Designing a nanobody against a PqqD family protein

The target is a PqqD family protein from a Bdellovibrionales bacterium: MWKQHKDVVTQENKEGAFLLHMQTGVYFGLDEVGKIIWSQLKNSCNTKDIYEFIASSYNIPIHQAKSDTLEFIQHLQENELIVEEL

The starting nanobody is: EVQLVESGGGLVQPGGSLRLSCTTSTSSFPKFNPGWYRQAPGKQRELVASIFNNGGTAYADSMKGRFTISRDNARNTVFLEMNNLTTEDTAVYYCNAVEFLGYYDPDNYWGQGTQVTVSS

Structure prediction before any mutation:
Amino acid sequence: MWKQHKDVVTQENKEGAFLLHMQTGVYFGLDEVGKIIWSQLKNSCNTKDIYEFIASSYNIPIHQAKSDTLEFIQHLQENELIVEEL
Amino acid sequence: EVQLVESGGGLVQPGGSLRLSCTTSTSSFPKFNPGWYRQAPGKQRELVASIFNNGGTAYADSMKGRFTISRDNARNTVFLEMNNLTTEDTAVYYCNAVEFLGYYDPDNYWGQGTQVTVSS
């Protein structure tokens, strides 16, 4: 299960979002799809629920949604933007 | 290329105040998220404050209540008002501006920095 890091500040706009990690001072930009995934992470969420939602929402093959979502989650984790929960 | 020019640094006594300004060369400034970072000798650069294009602000915990960030979009300028300064606030202060490009590595633009020295 993944959840947004408590020290990340989110600024949404019509094209996506900016994330600012208050401890690292680093900005991270999200496109429209990234913003949607990010909003799912406001509460604890597992990666399977995320990529199933994306596959359904964008009418793409589940394998592609899984690959794209796992890569995106890895980038969020590497930038300390999310934390793992039970 | 976006150019950022800081001003307002200098020498001040402990307990004193300074106001930093940063003026940008772009008419697109209202779309940017400007901010202030600082770097003391021998330390890594750290976030001080940011102001988003929607007007929301964020402050590093150690600066809360002493520092105020604001912006004037008509003048393409971001400000940092610093109060109750201590010797630990001595650093080069950098203006930063961040442009959203629709993916996770936004363009960052940096000024050359302005020295703030707090000494009795």

The site is largely a stretch of target strands with exposed hydrophobic side chains, including Val9, Phe18, Leu20, Tyr27 and Phe28. The nanobody's CDR2 covers target Val9, Gln11 and Leu20, while CDR1 and CDR3 meet Phe18 and Tyr27. CDR3 also reaches the target's helical His75, and framework residues lie against its Met22 and Gly25.

All structures and binding effects here come from computation, not experiment. Residues are numbered sequentially along each chain, without an antibody numbering scheme. Every mutation is in the binder, and each mutant is built on and compared with the baseline, the best design so far.

What happens with F52W, N54T, F100W and G102H together? The mutant scores below the baseline. Binder Phe52 normally sits among target Val9, Gln11, Leu20 and Tyr27, and binder Phe100 against target Glu15, Phe18 and Gly29. Tryptophan may be too large for these places, but the mutant has no reliable modelled position, and any of its mutations could be responsible.

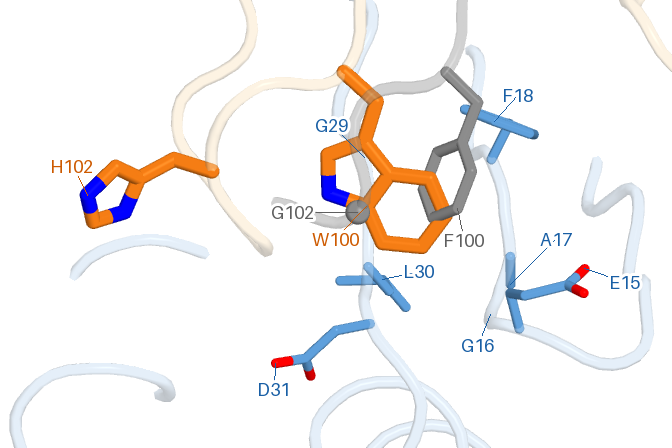
F100W and G102H near target Glu15, Phe18, Gly29 and Asp31, with old side chains gray, new ones orange and target residues blue. Throughout, dashed lines are the polar contacts of just the one model drawn; the text goes by what most predictions agree on, which may be fewer bonds.

How does the set N33V, N53T, E99Y and F100V fare? It is less likely to bind, by the model. Valine at binder position 100 offers target Phe18 much less surface than a ring, and replacing binder Asn53 removes the amide that hydrogen-bonds to target Gln11. Both are plausible costs, though the new contacts are too uncertain to read.

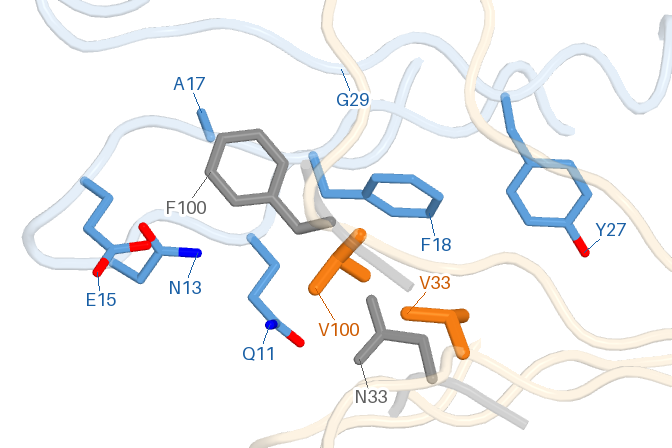
F100V and N33V beside target Glu15, Phe18 and Tyr27.

What about P30S, K31I, N33V and E99D? These are expected to hurt. Of the binder residues replaced, only Asn33 steadily touches the target, at Phe18 and Tyr27. A branched valine may fit poorly there, or the other mutations may reshape the loops; the model gives no dependable arrangement to settle it.

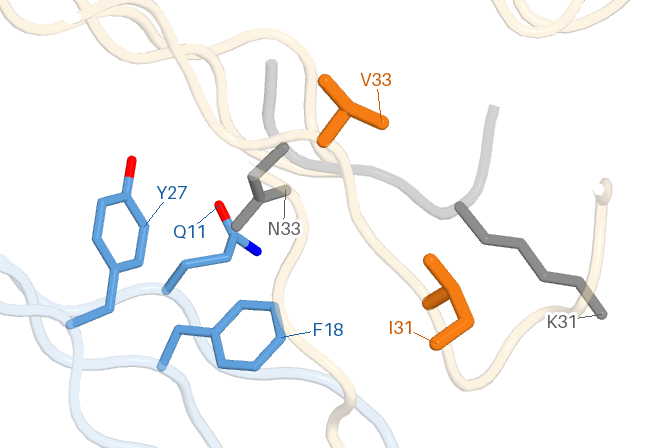
N33V and K31I with target Gln11, Phe18 and Tyr27.

What does G102Y do alone? It is predicted to destabilize the complex, leaving the binding position uncertain. Binder Gly102, in CDR3, only grazes target Leu30 and Asp31. Glycine allows backbone turns that other residues resist, so the loop may need that freedom, or may lack room for a ring.

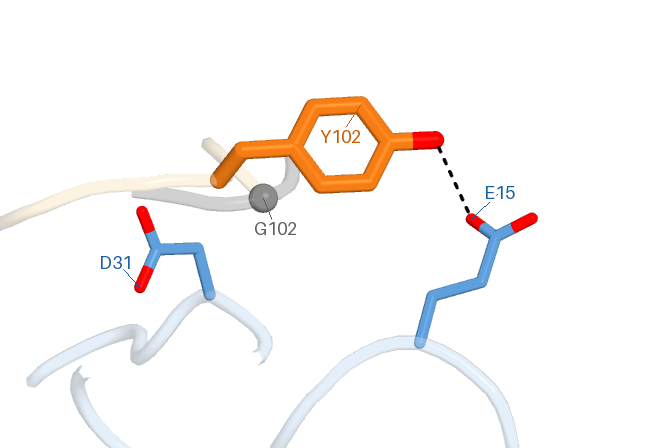
G102Y near target Glu15 and Asp31.

Where do N33R, V98L, F100M and G102L leave the design? It scores below the baseline. Binder Asn33, Val98 and Phe100 together cover target Phe18 and Tyr27, so this set changes much of that packing while also removing the loop glycine. No trustworthy structure emerges to separate these effects.

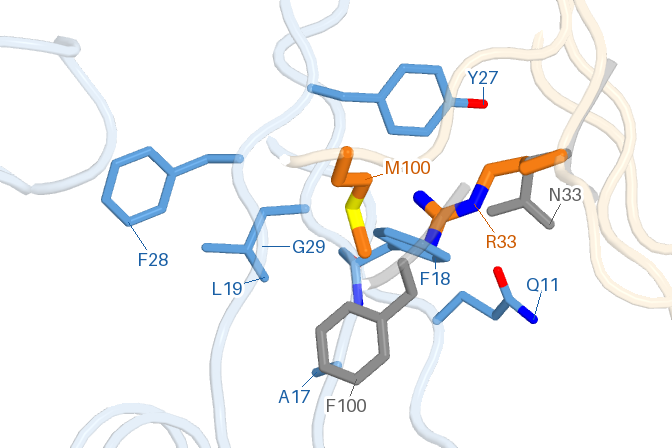
F100M and N33R, overlaid on the baseline pose, near target Phe18, Tyr27 and Gly29.

What is the effect of N53H? The mutant scores about level with the baseline and is not kept. In CDR2, the asparagine's hydrogen bond to target Gln11 gives way to a histidine resting against target Phe18, while binder Tyr103 gains contact with target Leu30 and Asp31. The gains may offset the loss, suggesting that this hydrogen bond is replaceable.

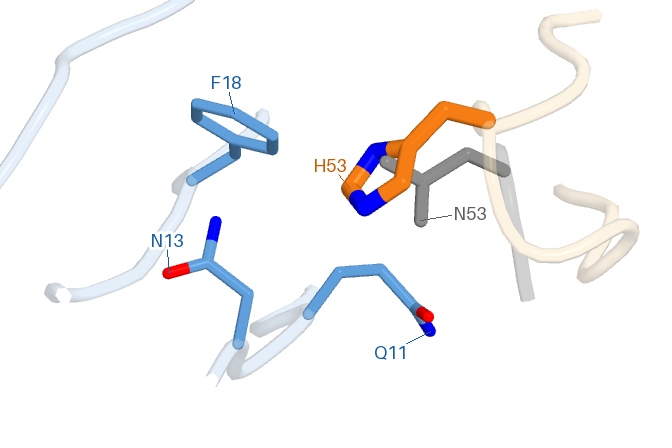
N53H beside target Gln11, Asn13 and Phe18.

How does the model respond to V98I? The mutation is expected to hurt. Binder Val98 lies against target Tyr27, and isoleucine adds just one carbon, yet the model can no longer place the nanobody with confidence. The likely inference is a snug fit with little spare room.

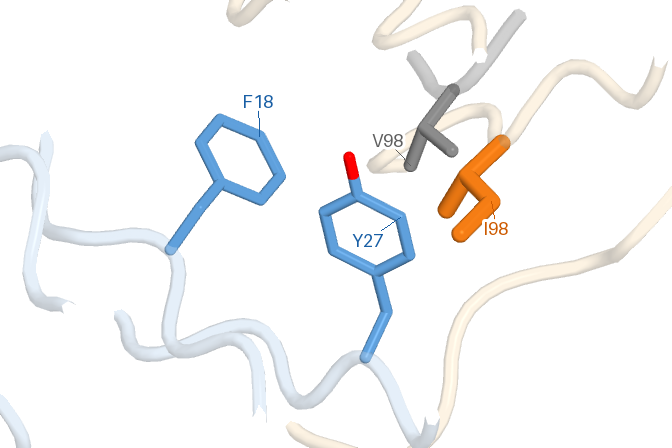
V98I next to target Phe18 and Tyr27.

What comes of F52W, N53Y, V98I and Y104R? This mutant is less likely to bind, by the model, and its placement is doubtful. It includes V98I, already unfavorable alone, and enlarges two CDR2 side chains. It also swaps binder Tyr104, whose ring meets target Phe28 and His75, for a flexible, charged residue that may suit that surface less.

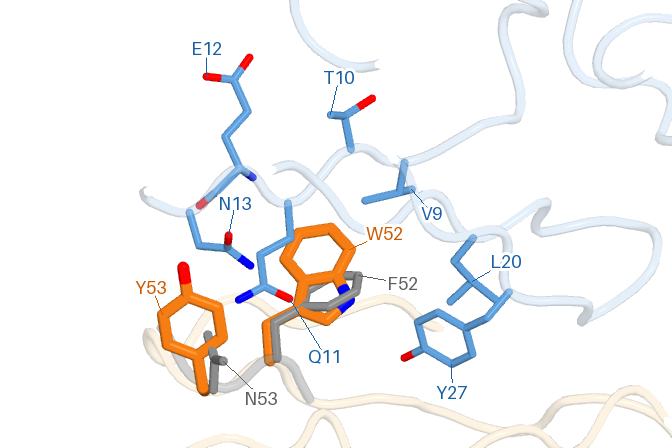
F52W and N53Y, overlaid on the baseline pose, near target Val9, Gln11, Leu20 and Tyr27.

What does G56F do? It scores far above the baseline. Binder Gly56 in CDR2 has no steady contact with the target, whereas phenylalanine lies across target Val9 and Gln11. The ring probably buries exposed surface beside the patch that binder Phe52 already covers. Elsewhere, binder Tyr103 gains target Asp31 and binder Tyr104 loses target His75. This mutant becomes the baseline.

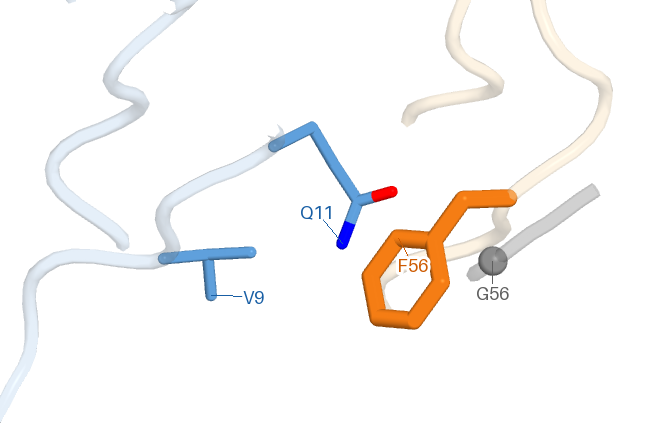
G56F with target Val9 and Gln11.

How do N33P, Y59D, V98P and F100W fare together? They are predicted to destabilize the complex greatly. Binder Asn33 and Val98 both touch target Tyr27, and prolines there would restrict the backbone and remove its hydrogen-bond donors. Binder Phe100, which now spans target Phe18, Tyr27, Phe28 and Gly29, also grows. With no credible structure, these remain possible causes only.

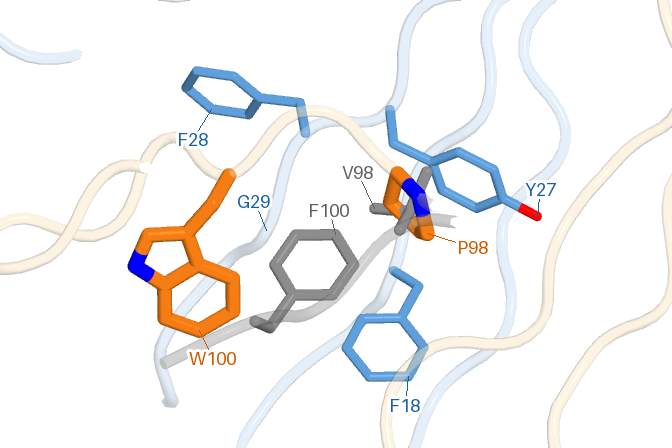
F100W and V98P, overlaid on the baseline pose, near target Phe18, Tyr27, Phe28 and Gly29.

What about N33L, F100A, Y104R and D105L? The mutant is much less likely to bind, by the model, which finds no convincing placement. CDR3 loses both the Phe100 ring over target Phe18 and the Tyr104 ring that now meets target Phe28 and Phe72. Losing so much aromatic packing is a reasonable explanation, though neither mutation is isolated.

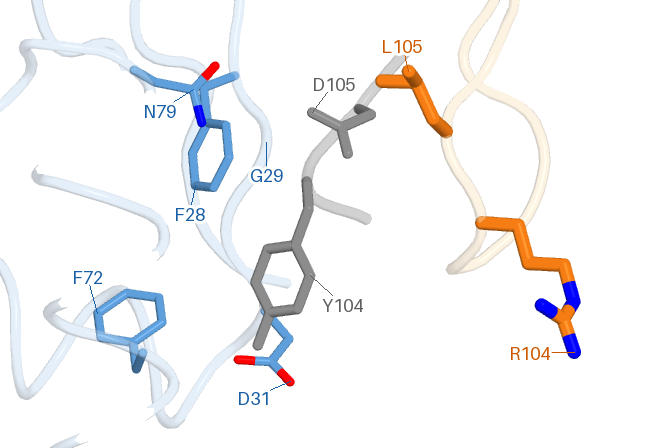
Y104R and D105L, overlaid on the baseline pose, near target Phe28, Asp31 and Phe72.

What is the result of L101G? It is expected to hurt. Neither residue at this CDR3 position steadily touches the target, but contacts shift elsewhere. Hydrogen bonding to target Gln11 passes from binder Asn54 to Asn33 and Asn53, and binder Phe56 loses that same glutamine. Target Phe18 trades binder Phe52 for Val98. A looser loop may disturb the fit indirectly.

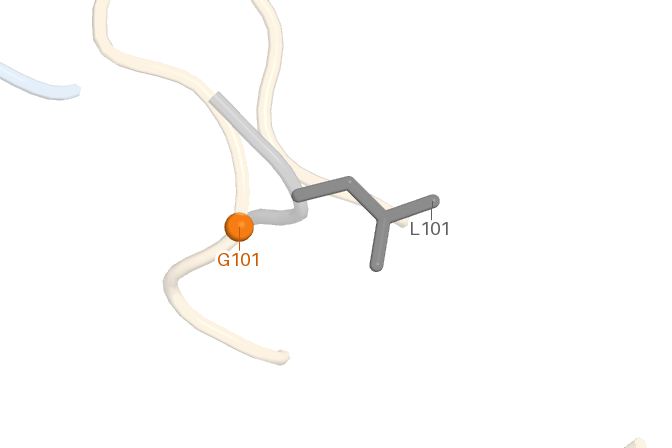
L101G, with no target residue close enough to be drawn.

How does the set I51F, N54A, F100Y and Y104F compare? It scores far below the baseline, without a reliable modelled position. Alanine cannot keep binder Asn54's hydrogen bond to target Gln11, and a bulkier residue at binder position 51, which has no steady target contact, could distort CDR2. The CDR3 rings gain and lose a hydroxyl, respectively, but their separate effects are unknown from this mutant.

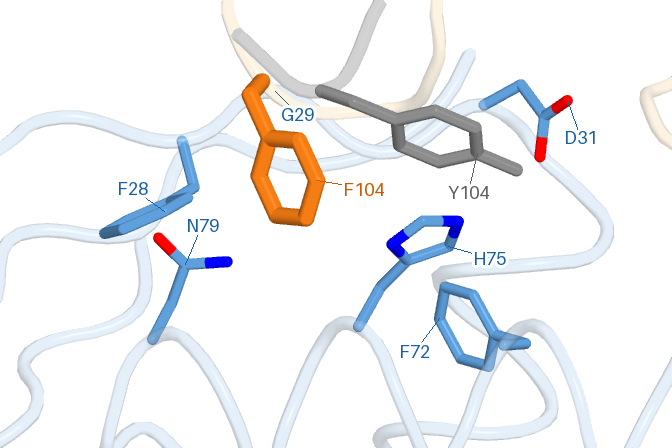
Y104F near target Phe28, Gly29, Phe72 and His75.

What happens with F52Y, A58R, Y103Q and Y104L? They are expected to hurt badly. A hydroxyl is added to binder Phe52 in the largely hydrophobic patch around target Val9, Phe18 and Leu20. Arginine replaces a small alanine against target Met22, and CDR3 loses two rings. Crowding or lost packing could explain the result, but the structure is too uncertain to say.

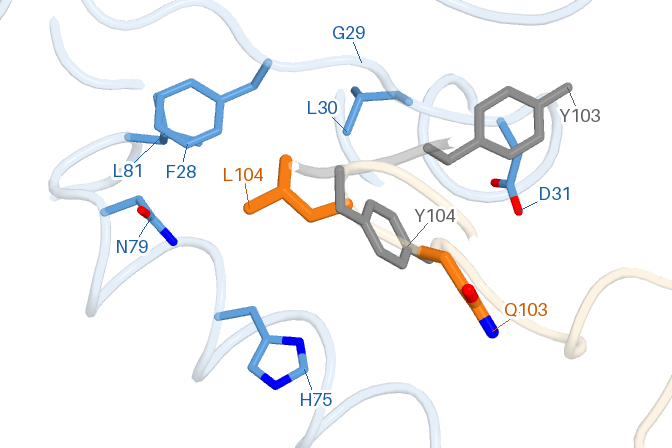
Y104L and Y103Q near target Phe28, Leu30, Asp31 and His75.

What do N53P, Y103G, Y104F and D105E do? Together they are predicted to stabilize the complex. Binder Phe104 keeps the backbone hydrogen bond to target Gly29 and the contacts with Phe28 and Phe72, and also reaches target Leu30, His75, Leu76 and Leu81. Binder Pro53 rests on target Phe18, while Gly103 and Glu105 make little contact. Deeper burial of the ring may contribute, although Y104F also appeared in an unfavorable set, so context matters. All four mutations enter the baseline.

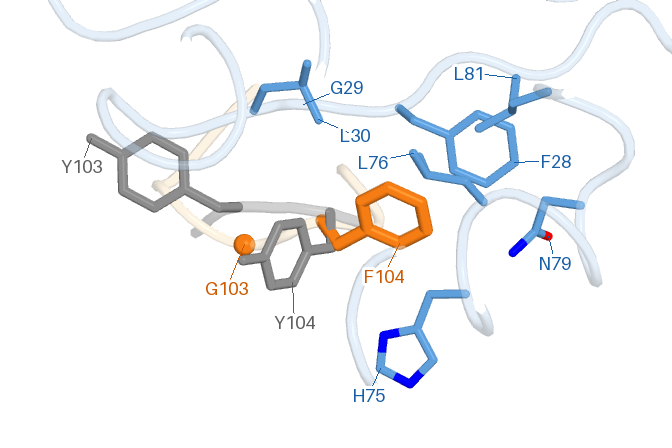
Y104F and Y103G with target Phe28, Leu30, His75, Leu76 and Leu81.

How does P106L fare? It scores below the baseline. The CDR3 leucine keeps proline's contact with target Tyr27 and adds Phe28. However, binder Phe104 loses target Phe28 while gaining Asp31, and binder Ser50 and Pro53 lose packing against target Tyr27 and Phe18, respectively. In this setting, the leucine appears to displace useful contacts.

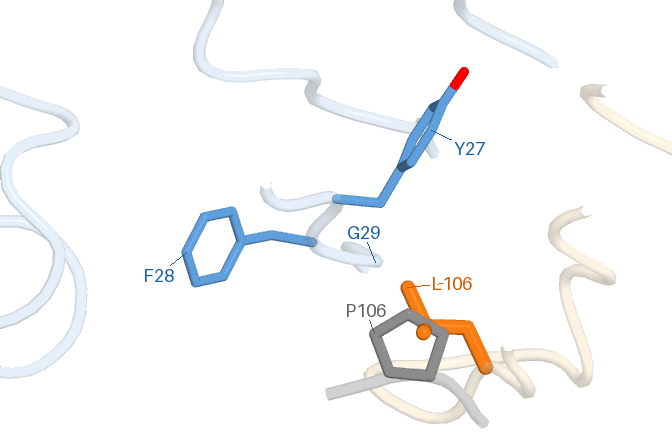
P106L beside target Tyr27, Phe28 and Gly29.

What follows from S50R, F52Q, F56L and F104N? Binding becomes far less likely, by the model, and no dependable structure results. The binder loses its rings over target Val9 and in the pocket by target Phe72, with polar amides replacing two of them. Its small Ser50, hydrogen-bonded to target Tyr27, becomes a bulky arginine. Any of these could be costly.

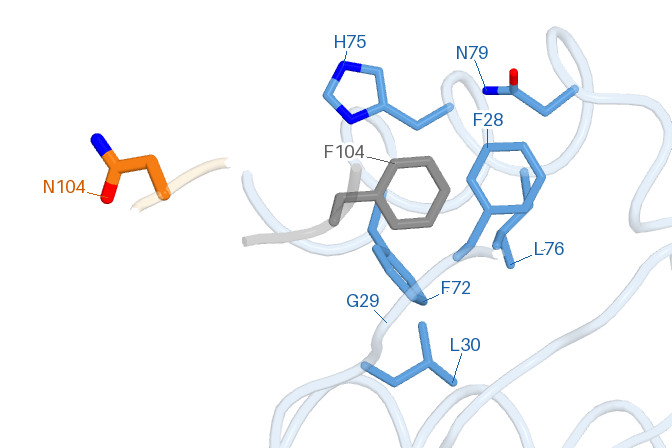
F104N, overlaid on the baseline pose, near target Phe28, Leu30, Phe72 and Leu76.

What does F104Y do alone? It is predicted to destabilize the complex. The binder's tyrosine retains target Phe28, Phe72 and the backbone bond to Gly29, but loses Leu30, His75, Leu76 and Leu81. Binder Ser50 also loses packing against target Tyr27. This isolates a preference for phenylalanine in this baseline, probably because a hydroxyl is hard to bury among leucines.

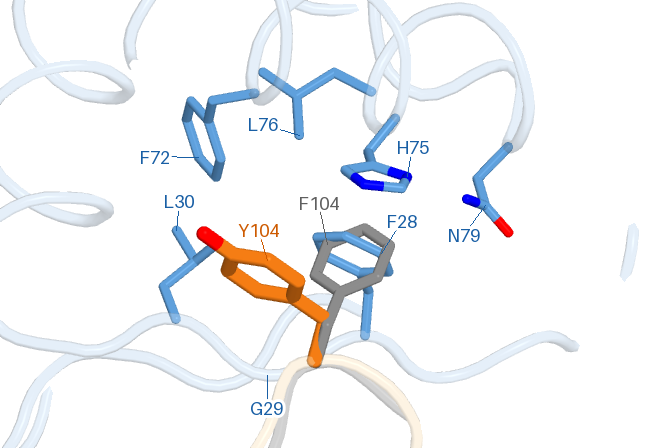
F104Y with target Phe28, Leu30, Phe72, His75 and Leu76.

What comes of N33A, P34A, P106L and N108P? The mutant scores above the baseline. Binder Ala33 stays against target Phe18 and Tyr27, and Ala34 forms a backbone hydrogen bond to Tyr27, perhaps using the NH group that proline lacks. Binder Leu106 now spans target Phe18, Tyr27, Phe28 and Gly29. Binder Phe100 gains target Asn13, Glu15 and Gly16, while Ser50 loses packing but keeps its hydrogen bond to target Tyr27.

Since P106L is unfavorable alone, its companions may help accommodate it, whether through the smaller Ala33 or through Pro108, which has no steady target contact but could shape CDR3. No single mutation can take the credit, and all four are kept.

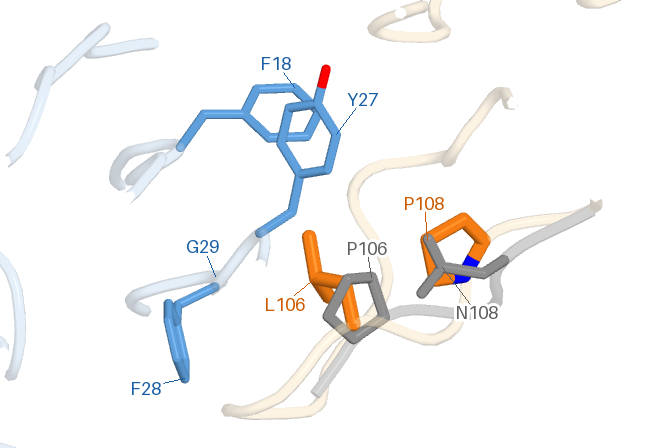
P106L and N108P near target Phe18, Tyr27, Phe28 and Gly29.

This mutant is the best design overall, and is far more likely to bind than the start, by the model. It has a confidently predicted interface and carries N33A, P34A, N53P, G56F, Y103G, Y104F, D105E, P106L and N108P.

Its sequence is: EVQLVESGGGLVQPGGSLRLSCTTSTSSFPKFAAGWYRQAPGKQRELVASIFPNGFTAYADSMKGRFTISRDNARNTVFLEMNNLTTEDTAVYYCNAVEFLGGFELDPYWGQGTQVTVSS

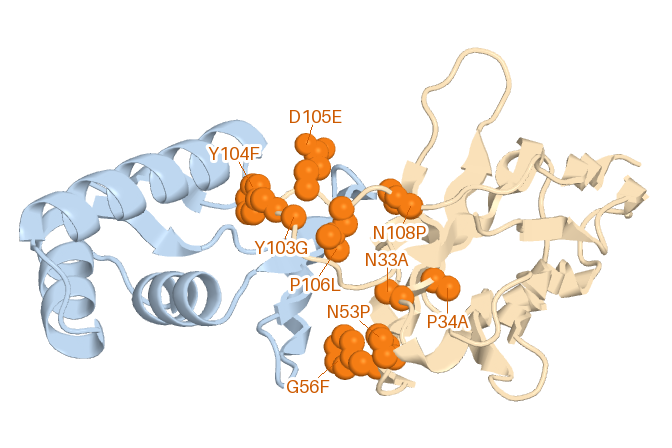
The final complex, with the target pale blue, the binder pale orange and side chains that differ from the start as orange spheres.

What does this target want from a binder? The predictions favor phenylalanine at binder position 56, over target Val9 and Gln11, and at 104, in the pocket lined by target Phe28, Leu30, Phe72, Leu76 and Leu81. Single mutations support both. Binder Phe52 and Phe100 cover the strands around target Phe18, and every mutant replacing either scores lower, though always with other mutations present.

Around target Phe18 and Tyr27, the favored design uses compact binder residues, Ala33, Ala34 and Val98, with Leu106 favored only alongside its accompanying mutations. Hydrogen bonds join binder Ala34 and Ser50 to target Tyr27, binder Asn54 to target Gln11, binder Tyr37 to target Gly25, and the binder's backbone at 104 to target Gly29.

The predictions argue against extra bulk at binder positions 98 and 102, glycine at 101, and a hydroxyl on the ring at 104. Overall, they favor covering the target's exposed hydrophobic surface while preserving the tight packing and loop shapes that hold those rings in place.